Redesigning a minibinder for the ribonuclease VapC

The target is the ribonuclease VapC from Aquibium, with the sequence: MELVADTSAFVAIYRNEEAAGPCAQALARATRIFIPASCRVEAALLRRPGNDFFEWFRRFTSIPAYGSADLTEGVIDAATTAARFYGKGSGHPARLNFGDCLVYAVAKQRDLPLLFVGDDFVHTDITPALSLET

The starting minibinder has the sequence: MEELTAAMMKGFGYDSAEERAEYMIEKFINYVENSKDDTPEDIKEALRILLKLIERSKELDEQ

In silico complex, binder last:
Amino acid sequence: MELVADTSAFVAIYRNEEAAGPCAQALARATRIFIPASCRVEAALLRRPGNDFFEWFRRFTSIPAYGSADLTEGVIDAATTAARFYGKGSGHPARLNFGDCLVYAVAKQRDLPLLFVGDDFVHTDITPALSLET
Amino acid sequence: MEELTAAMMKGFGYDSAEERAEYMIEKFINYVENSKDDTPEDIKEALRILLKLIERSKELDEQ
């Protein structure tokens, strides 16, 4: 099974959040994981003194099963459409922020389920990867 | 077992494949020793995941 993974899944594993187990299981079973290029920058921005999240993230996602999903013009076009429909200020309950629109667009352009934690994508038409792991 | 998988993945915090493997194996051993509800099939799946992660860890050092 192939999937797109949002930064929130890796944060959940690193911080041992409630969703850590389900996220880890989905990643372990997947044959290919695509990480939106924007998420790699986001992971670097989450770095704080005294936590090694970014170092762990870089090492863990450097194994061959993981690939970067580029922000092509097609992805960007889909992301701007998503911002209009699902974005903050649209009136839609999804209220996607800047990074969420890019992640959404990557998943939609590849027609793949998205592995995420939290409420950001639950109001969109994205297929949640965790819903496929029952 | 999902918690074991997450715990083993945190082994990628170590710089060397040997350290990562030792960490992952220790977590697996603890899982097996403390398991009350796991079937033989659960233990086999956990072992497959362990071996897959060790292989992926070795590949990381070969790059």

All structures and binding effects described here are predictions from computer-built interfaces, not measurements.

The first mutant changes binder alanine 6 to tyrosine, phenylalanine 12 to histidine, arginine 20 to phenylalanine and leucine 60 to tryptophan. Predicted binding is reduced. In the starting design, Ala6 rests against target Ala20, Phe12 against target Phe60 and Ile63, Arg20 against target Arg59, and Leu60 against target Arg59, Ser62 and Ile63. The mutant cannot be placed reliably on the target. Its new rings may crowd these sites, but their effects cannot be separated, and the starting design is kept.

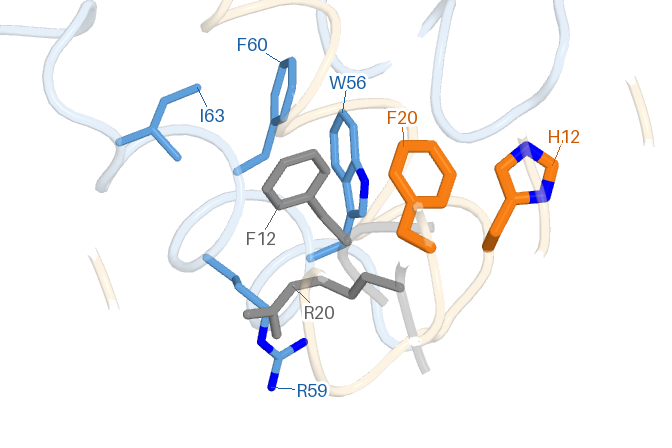
Phenylalanine 12 to histidine and arginine 20 to phenylalanine, overlaid on the earlier pose near target Trp56, Arg59, Phe60 and Ile63, with old side chains gray, new ones orange and target residues blue. The close-ups each come from a single predicted structure, whose polar contacts are dashed; the text counts only contacts that most of the models share.

Lysine 10 to arginine, tyrosine 14 to methionine, isoleucine 49 to valine and arginine 56 to tyrosine are made together. This mutant is predicted to bind more tightly. Lys10 hydrogen-bonded to the backbone of target Tyr14. Arg10, whose guanidinium group offers more hydrogen-bond donors, bonds to target Asn16 and the Ile13 backbone while lying against both residues and Tyr14. The binder's Tyr56 ring covers target Pro64 as well as Ile63, Val49 meets target Ala28, and Met14 stays peripheral. Although binder Phe12 and Glu59 loosen their contacts, the broader reach at 10 and 56 plausibly compensates. This becomes the best design so far.

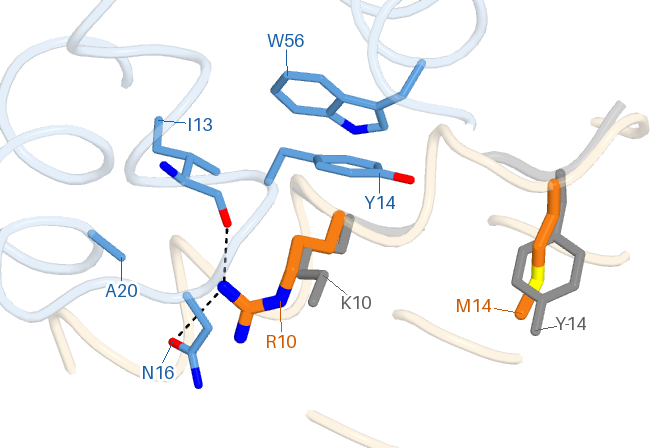
Lysine 10 to arginine and tyrosine 14 to methionine, with target Ile13, Tyr14 and Asn16.

The next mutant combines glutamate 2 to arginine, alanine 6 to histidine, glutamate 45 to arginine and leucine 60 to alanine. Predicted binding is greatly reduced, and no dependable pose emerges. Glu2 lay along target Gly21, Pro22 and Gln25, while Glu45 had no stable partner. Enlarging position 6 or stripping away Leu60's nonpolar surface could each contribute.

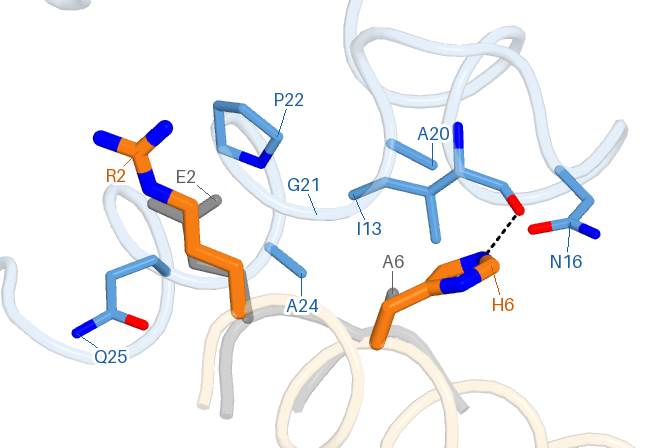
Alanine 6 to histidine and glutamate 2 to arginine, with target Ala20, Gly21, Pro22 and Gln25.

Changing methionine 9 to isoleucine alone leaves predicted binding essentially unchanged. In the binder's first helix, the flexible Met9 reached target Ile13, Ala24, Leu27, Ala28 and Phe60. The shorter, branched isoleucine retains Ala24, Phe60 and a backbone hydrogen bond with target Trp56. New contacts between the binder's third helix and target Ser62, Pro64 and Ala65 may offset the lost reach. Methionine stays for now.

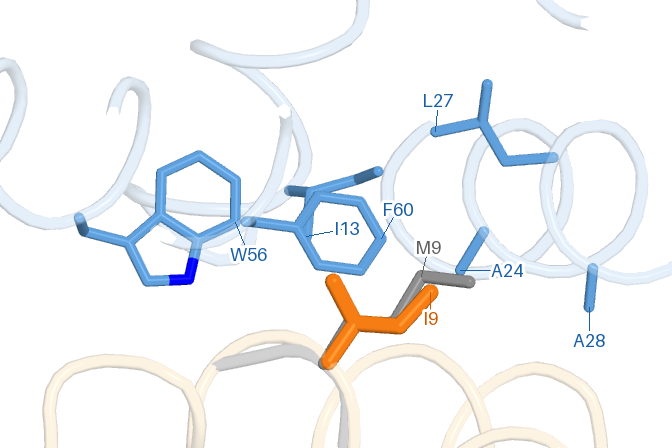
Methionine 9 to isoleucine, with target Ile13, Ala24, Leu27, Ala28, Trp56 and Phe60.

With phenylalanine 12 to tryptophan, the binder is predicted to bind much more weakly. Phe12 sits against target Phe60 and makes a backbone hydrogen bond with target Arg59. The mutant has no reliable pose, which suggests that an aromatic ring is not enough: the larger indole may not fit where the phenyl ring does.

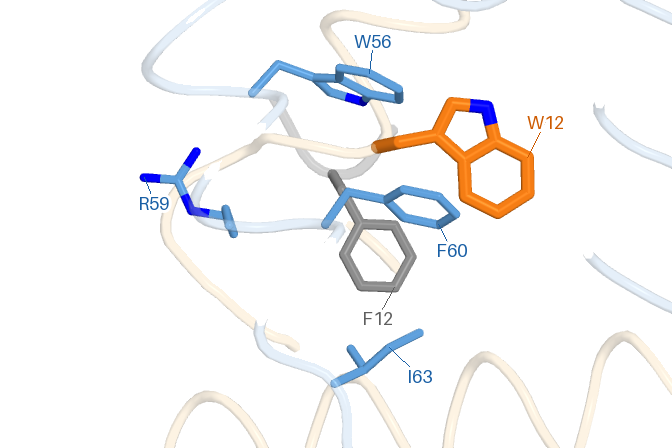
Phenylalanine 12 to tryptophan, overlaid on the earlier pose near target Trp56, Arg59, Phe60 and Ile63.

Alanine 6 to phenylalanine is tested next, and predicted binding is sharply reduced. The methyl group of Ala6 touches target Ala20, where the two helices come close. The mutant's placement is uncertain, but a ring here would probably hold the helices apart, as it may have in the earlier tyrosine and histidine mutants.

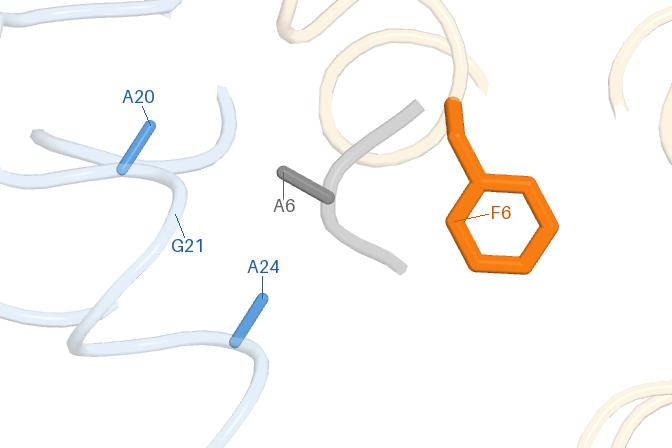
Alanine 6 to phenylalanine, overlaid on the earlier pose near target Ala20, Gly21 and Ala24.

The mutant with leucine 60 to aspartate is predicted to bind far more weakly. Leu60, near the end of the third helix, lies across target Arg59, Ser62 and Ile63. Aspartate might seem a natural partner for the arginine, yet no convincing complex forms in the model. The site apparently depends on leucine's nonpolar shape, which a short, charged side chain cannot supply.

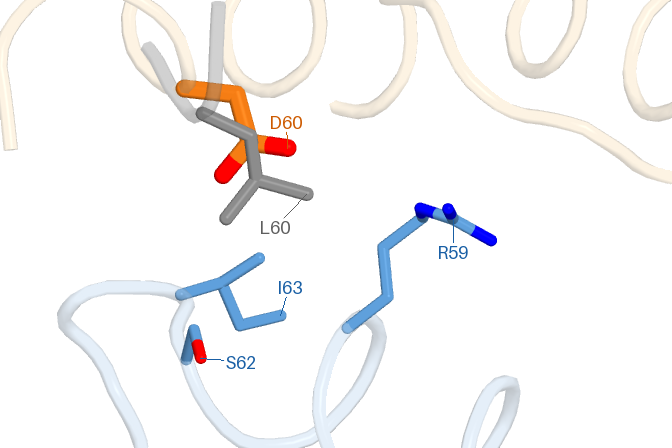
Leucine 60 to aspartate, overlaid on the earlier pose near target Arg59, Ser62 and Ile63.

Another mutant carries glutamate 2 to alanine, arginine 20 to isoleucine, valine 49 to threonine and leucine 60 to glutamine. Predicted binding is greatly reduced, with no trustworthy pose. Removing Arg20 should relieve repulsion from target Arg59, but threonine and glutamine put polar groups where hydrocarbon met target Ala28 and Ile63. That cost may dominate, though no single change can be blamed.

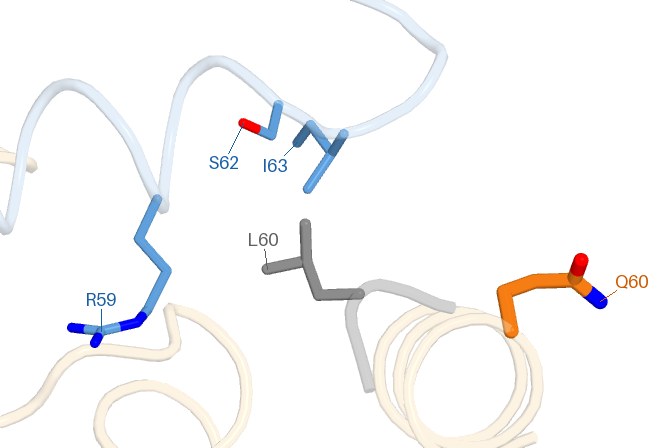
Leucine 60 to glutamine, overlaid on the earlier pose near target Arg59, Ser62 and Ile63.

When glutamate 2 to lysine, arginine 10 to lysine, glycine 13 to leucine and tyrosine 56 to arginine are combined, predicted binding is again much reduced. The model finds no settled arrangement. The changes remove the side chains that reached target Asn16 and Pro64. They also add bulk at binder Gly13, which approaches target Arg59 closely enough for a backbone hydrogen bond and may have little room to spare.

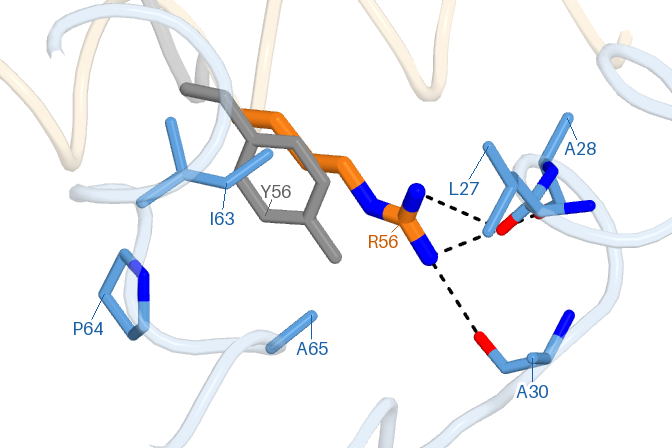
Tyrosine 56 to arginine, with target Ile63, Pro64 and Ala65.

Glutamate 59 to alanine makes no appreciable difference to predicted binding. The glutamate only grazed target Pro64, and alanine has no lasting contact, while binder Phe12 gains packing against target Arg59 and Ile63. The charge at binder position 59 appears dispensable, but the change is not carried forward.

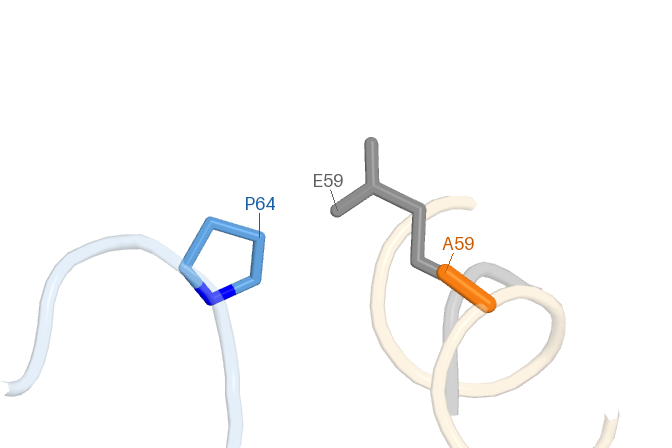
Glutamate 59 to alanine, with target Pro64.

A mutant with glutamate 2 to alanine, leucine 53 to tyrosine and leucine 60 to isoleucine is predicted to bind much more weakly. Leu53 had no consistent target partner, whereas Glu2 and Leu60 both contributed packing. Without a reliable pose the cause is unclear, although isoleucine, which branches nearer the backbone, may not reproduce Leu60's fit.

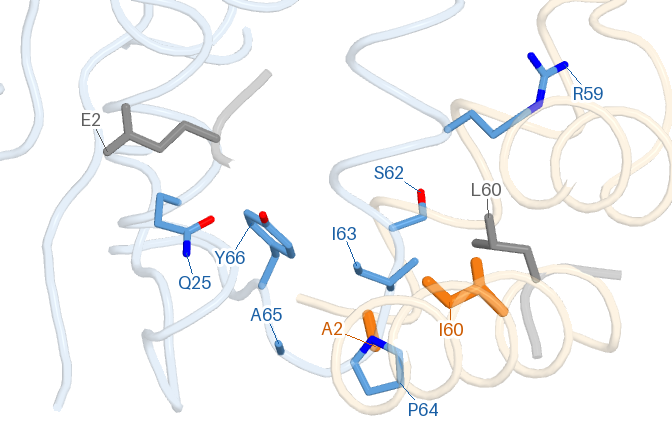
Leucine 60 to isoleucine and glutamate 2 to alanine, overlaid on the earlier pose near target Gln25, Arg59, Ser62 and Ile63.

Alanine 6 to glycine, aspartate 15 to histidine and lysine 52 to histidine together greatly reduce predicted binding. These changes remove the methyl group against target Ala20, the loop carboxylate that forms a salt bridge with target Arg59, and the long side chain that hydrogen-bonds to the target's Ala28 backbone. Glycine also tends to destabilize helices. Any of these could explain why the mutant cannot be positioned with confidence.

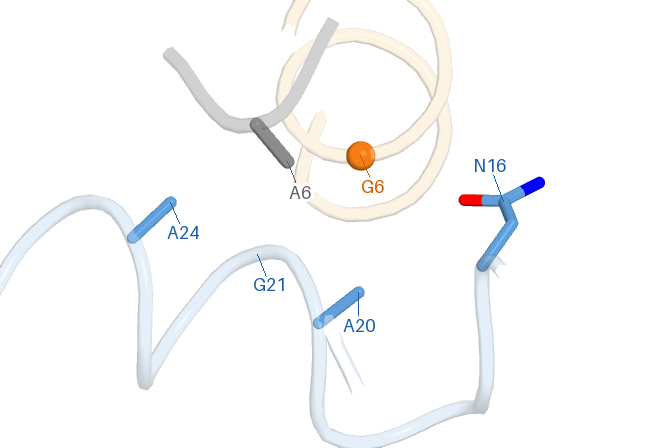
Alanine 6 to glycine, with target Asn16, Ala20, Gly21 and Ala24.

The next changes are glutamate 2 to alanine, methionine 9 to isoleucine and glutamate 59 to isoleucine. Predicted binding is improved. Binder Ile59 settles against target Pro64, Ile9 lies against target Ala24, Trp56 and Phe60, and Phe12 regains target Ile63. Ala2 keeps target Gly21 and Gln25 but loses Pro22, and Thr5 loses its hydrogen bond to target Gln25. Since Ile9 alone was neutral, a nonpolar partner for the proline ring is an attractive, though unproven, explanation. All three changes enter the best design so far.

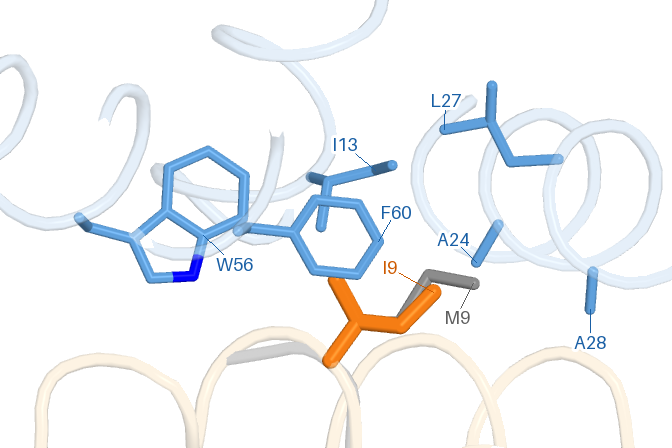
Methionine 9 to isoleucine, with target Ala24, Trp56, Phe60 and neighboring residues.

Valine 49 to isoleucine restores the starting residue, and the binder is predicted to bind more tightly. Valine by now only brushes target Ala28. Isoleucine, one carbon larger, closes the gap, and the hydrogen bond from binder Thr5 to target Gln25 returns. The change is kept. Valine arrived in an improved mutant, but belonging to a successful group does not show that a change is useful itself.

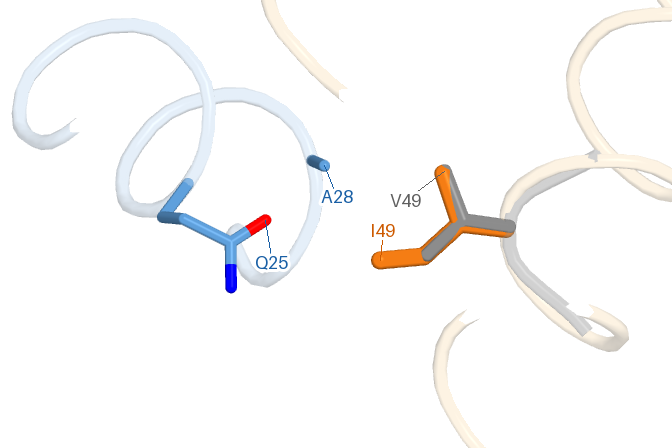
Valine 49 to isoleucine, with target Gln25 and Ala28.

Alanine 2 to lysine, isoleucine 9 to leucine, phenylalanine 12 to histidine and glutamate 45 to leucine give a mutant whose predicted binding is severely reduced. Its pose is unresolved. Ile9 and Phe12 both pressed against target Phe60, so this nonpolar cluster is reshaped and made more polar at once. Leu45 also cannot keep the salt bridge that Glu45 has come to form with target Arg29.

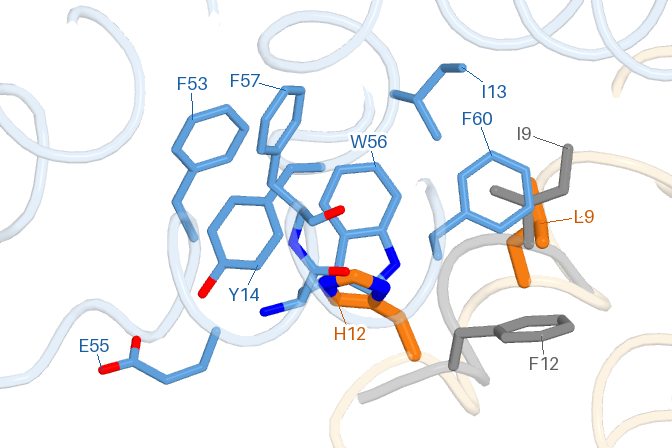
Isoleucine 9 to leucine and phenylalanine 12 to histidine, overlaid on the earlier pose near target Ile13, Trp56 and Phe60.

The combination of isoleucine 9 to threonine, arginine 10 to asparagine, arginine 20 to lysine and leucine 60 to glutamine is predicted to bind far more weakly. No credible pose is found. Lys20 preserves the positive charge near target Arg59, but positions 9 and 60 become polar, and asparagine is probably too short to span target Ile13 and Asn16 as Arg10 did.

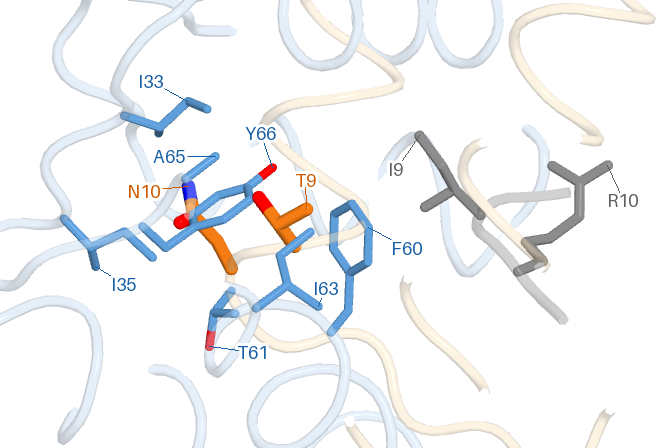
Isoleucine 9 to threonine and arginine 10 to asparagine, overlaid on the earlier pose, with target Phe60, Thr61 and Ile63.

With glycine 13 to alanine, lysine 52 to arginine, tyrosine 56 to arginine and leucine 60 to isoleucine, predicted binding is greatly reduced. Binder Ala13 and Arg52 preserve the hydrogen bonds with target Arg59 and Ala28. However, Arg56 gives up the tyrosine's contact with target Ala65, and Ile60 no longer reaches target Ile63. Binder Ile49 also leaves target Ala28, and Thr5 loses its bond to target Gln25, suggesting that the interface loosens beyond the changed sites.

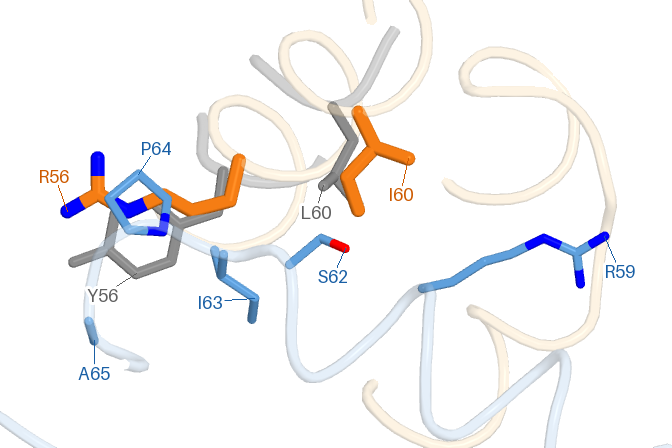
Tyrosine 56 to arginine and leucine 60 to isoleucine, with target Arg59, Ser62, Ile63, Pro64 and Ala65.

The next mutant has alanine 2 to leucine, methionine 14 to tyrosine, lysine 52 to arginine and leucine 53 to tyrosine. Predicted binding is improved. Leu2 recovers target Pro22, and Tyr53 spans target Ala28 and Phe60, where leucine hardly reached Phe60. Arg52 keeps the bond to the target's Ala28 backbone, and binder Tyr14 remains marginal. Elsewhere, Phe12 and Arg20 close against target Arg59, and Glu45 hydrogen-bonds to target Gln25. Fuller packing at 2 and 53 is a likely contributor, though neither is tested alone. This becomes the best design so far.

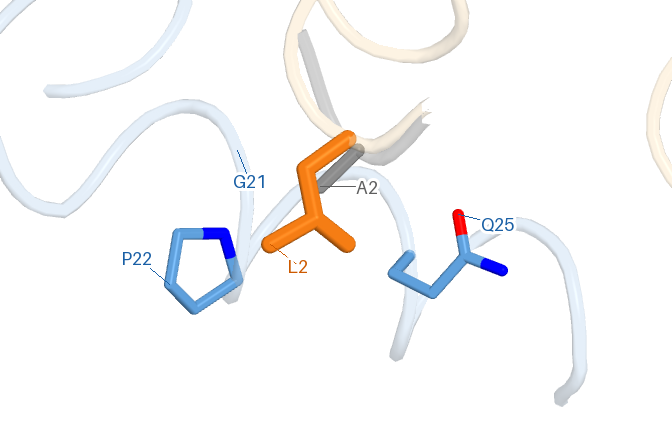
Alanine 2 to leucine, with target Gly21, Pro22 and Gln25.

Leucine 60 to isoleucine, now made on its own, sharply reduces predicted binding. Leucine lay against target Arg59, Ser62 and Ile63, but isoleucine holds none of them steadily. Along the same binder helix, Ile59 loses target Pro64, Tyr53 loses Ala28 and Glu45 loses its bond to Gln25. Because the two side chains are isomers, shape seems to matter here as well as hydrophobicity. Leucine is retained.

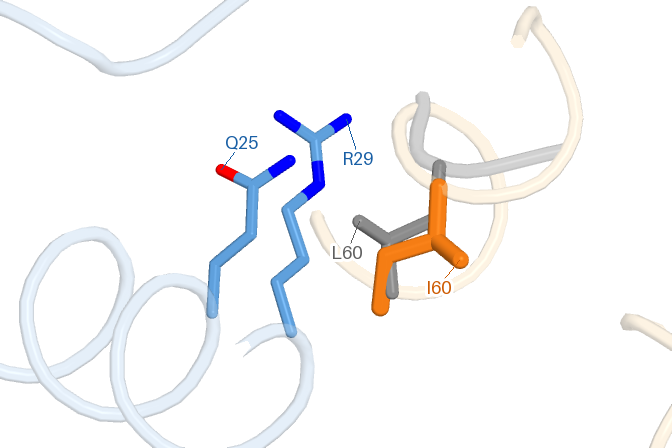
Leucine 60 to isoleucine, with the earlier binder overlaid on the new pose and target Gln25 and Arg29 drawn.

The best design overall is therefore the mutant that introduced Leu2 and Tyr53. It also differs from the start by Ile9, Arg10, Arg52, Tyr56 and Ile59, and it is predicted to bind much more tightly, with a confidently modelled interface.

Its sequence is: MLELTAAMIRGFGYDSAEERAEYMIEKFINYVENSKDDTPEDIKEALRILLRYIEYSKILDEQ

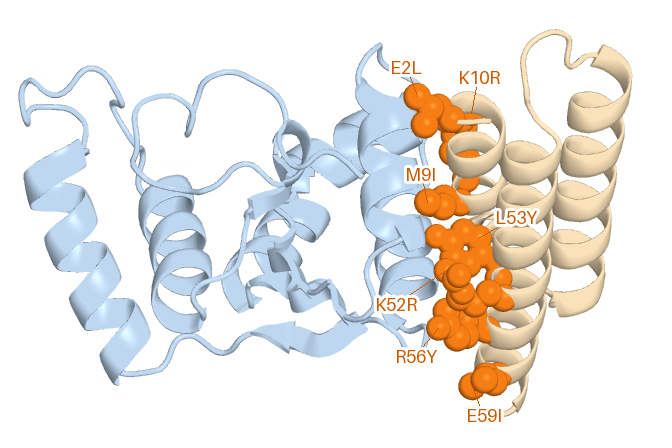
The final complex, with the target pale blue, the binder pale orange and side chains that differ from the start shown as orange spheres.

The predictions favor a binder that lays two helices over the target's nonpolar surface. On the first helix, they favor a small alanine at 6 against target Ala20, isoleucine or methionine at 9, and phenylalanine at 12 beside target Phe60. On the third, they favor isoleucine at 49 against target Ala28 and, specifically, leucine at 60 against target Arg59, Ser62 and Ile63. Leu2, Tyr53, Tyr56 and Ile59 extend this packing, although their support comes only from combined changes.

The favored design surrounds this core with polar contacts: binder Arg10 to target Ile13 and Asn16, Thr5 to Gln25, Asp15 to Arg59, Glu45 to Gln25 and Arg29, and Arg52 to the Ala28 backbone. The predictions argue against a bulky ring at 6, tryptophan at 12 and shortening Ile49 to valine, and above all against replacing Leu60, even with its isomer.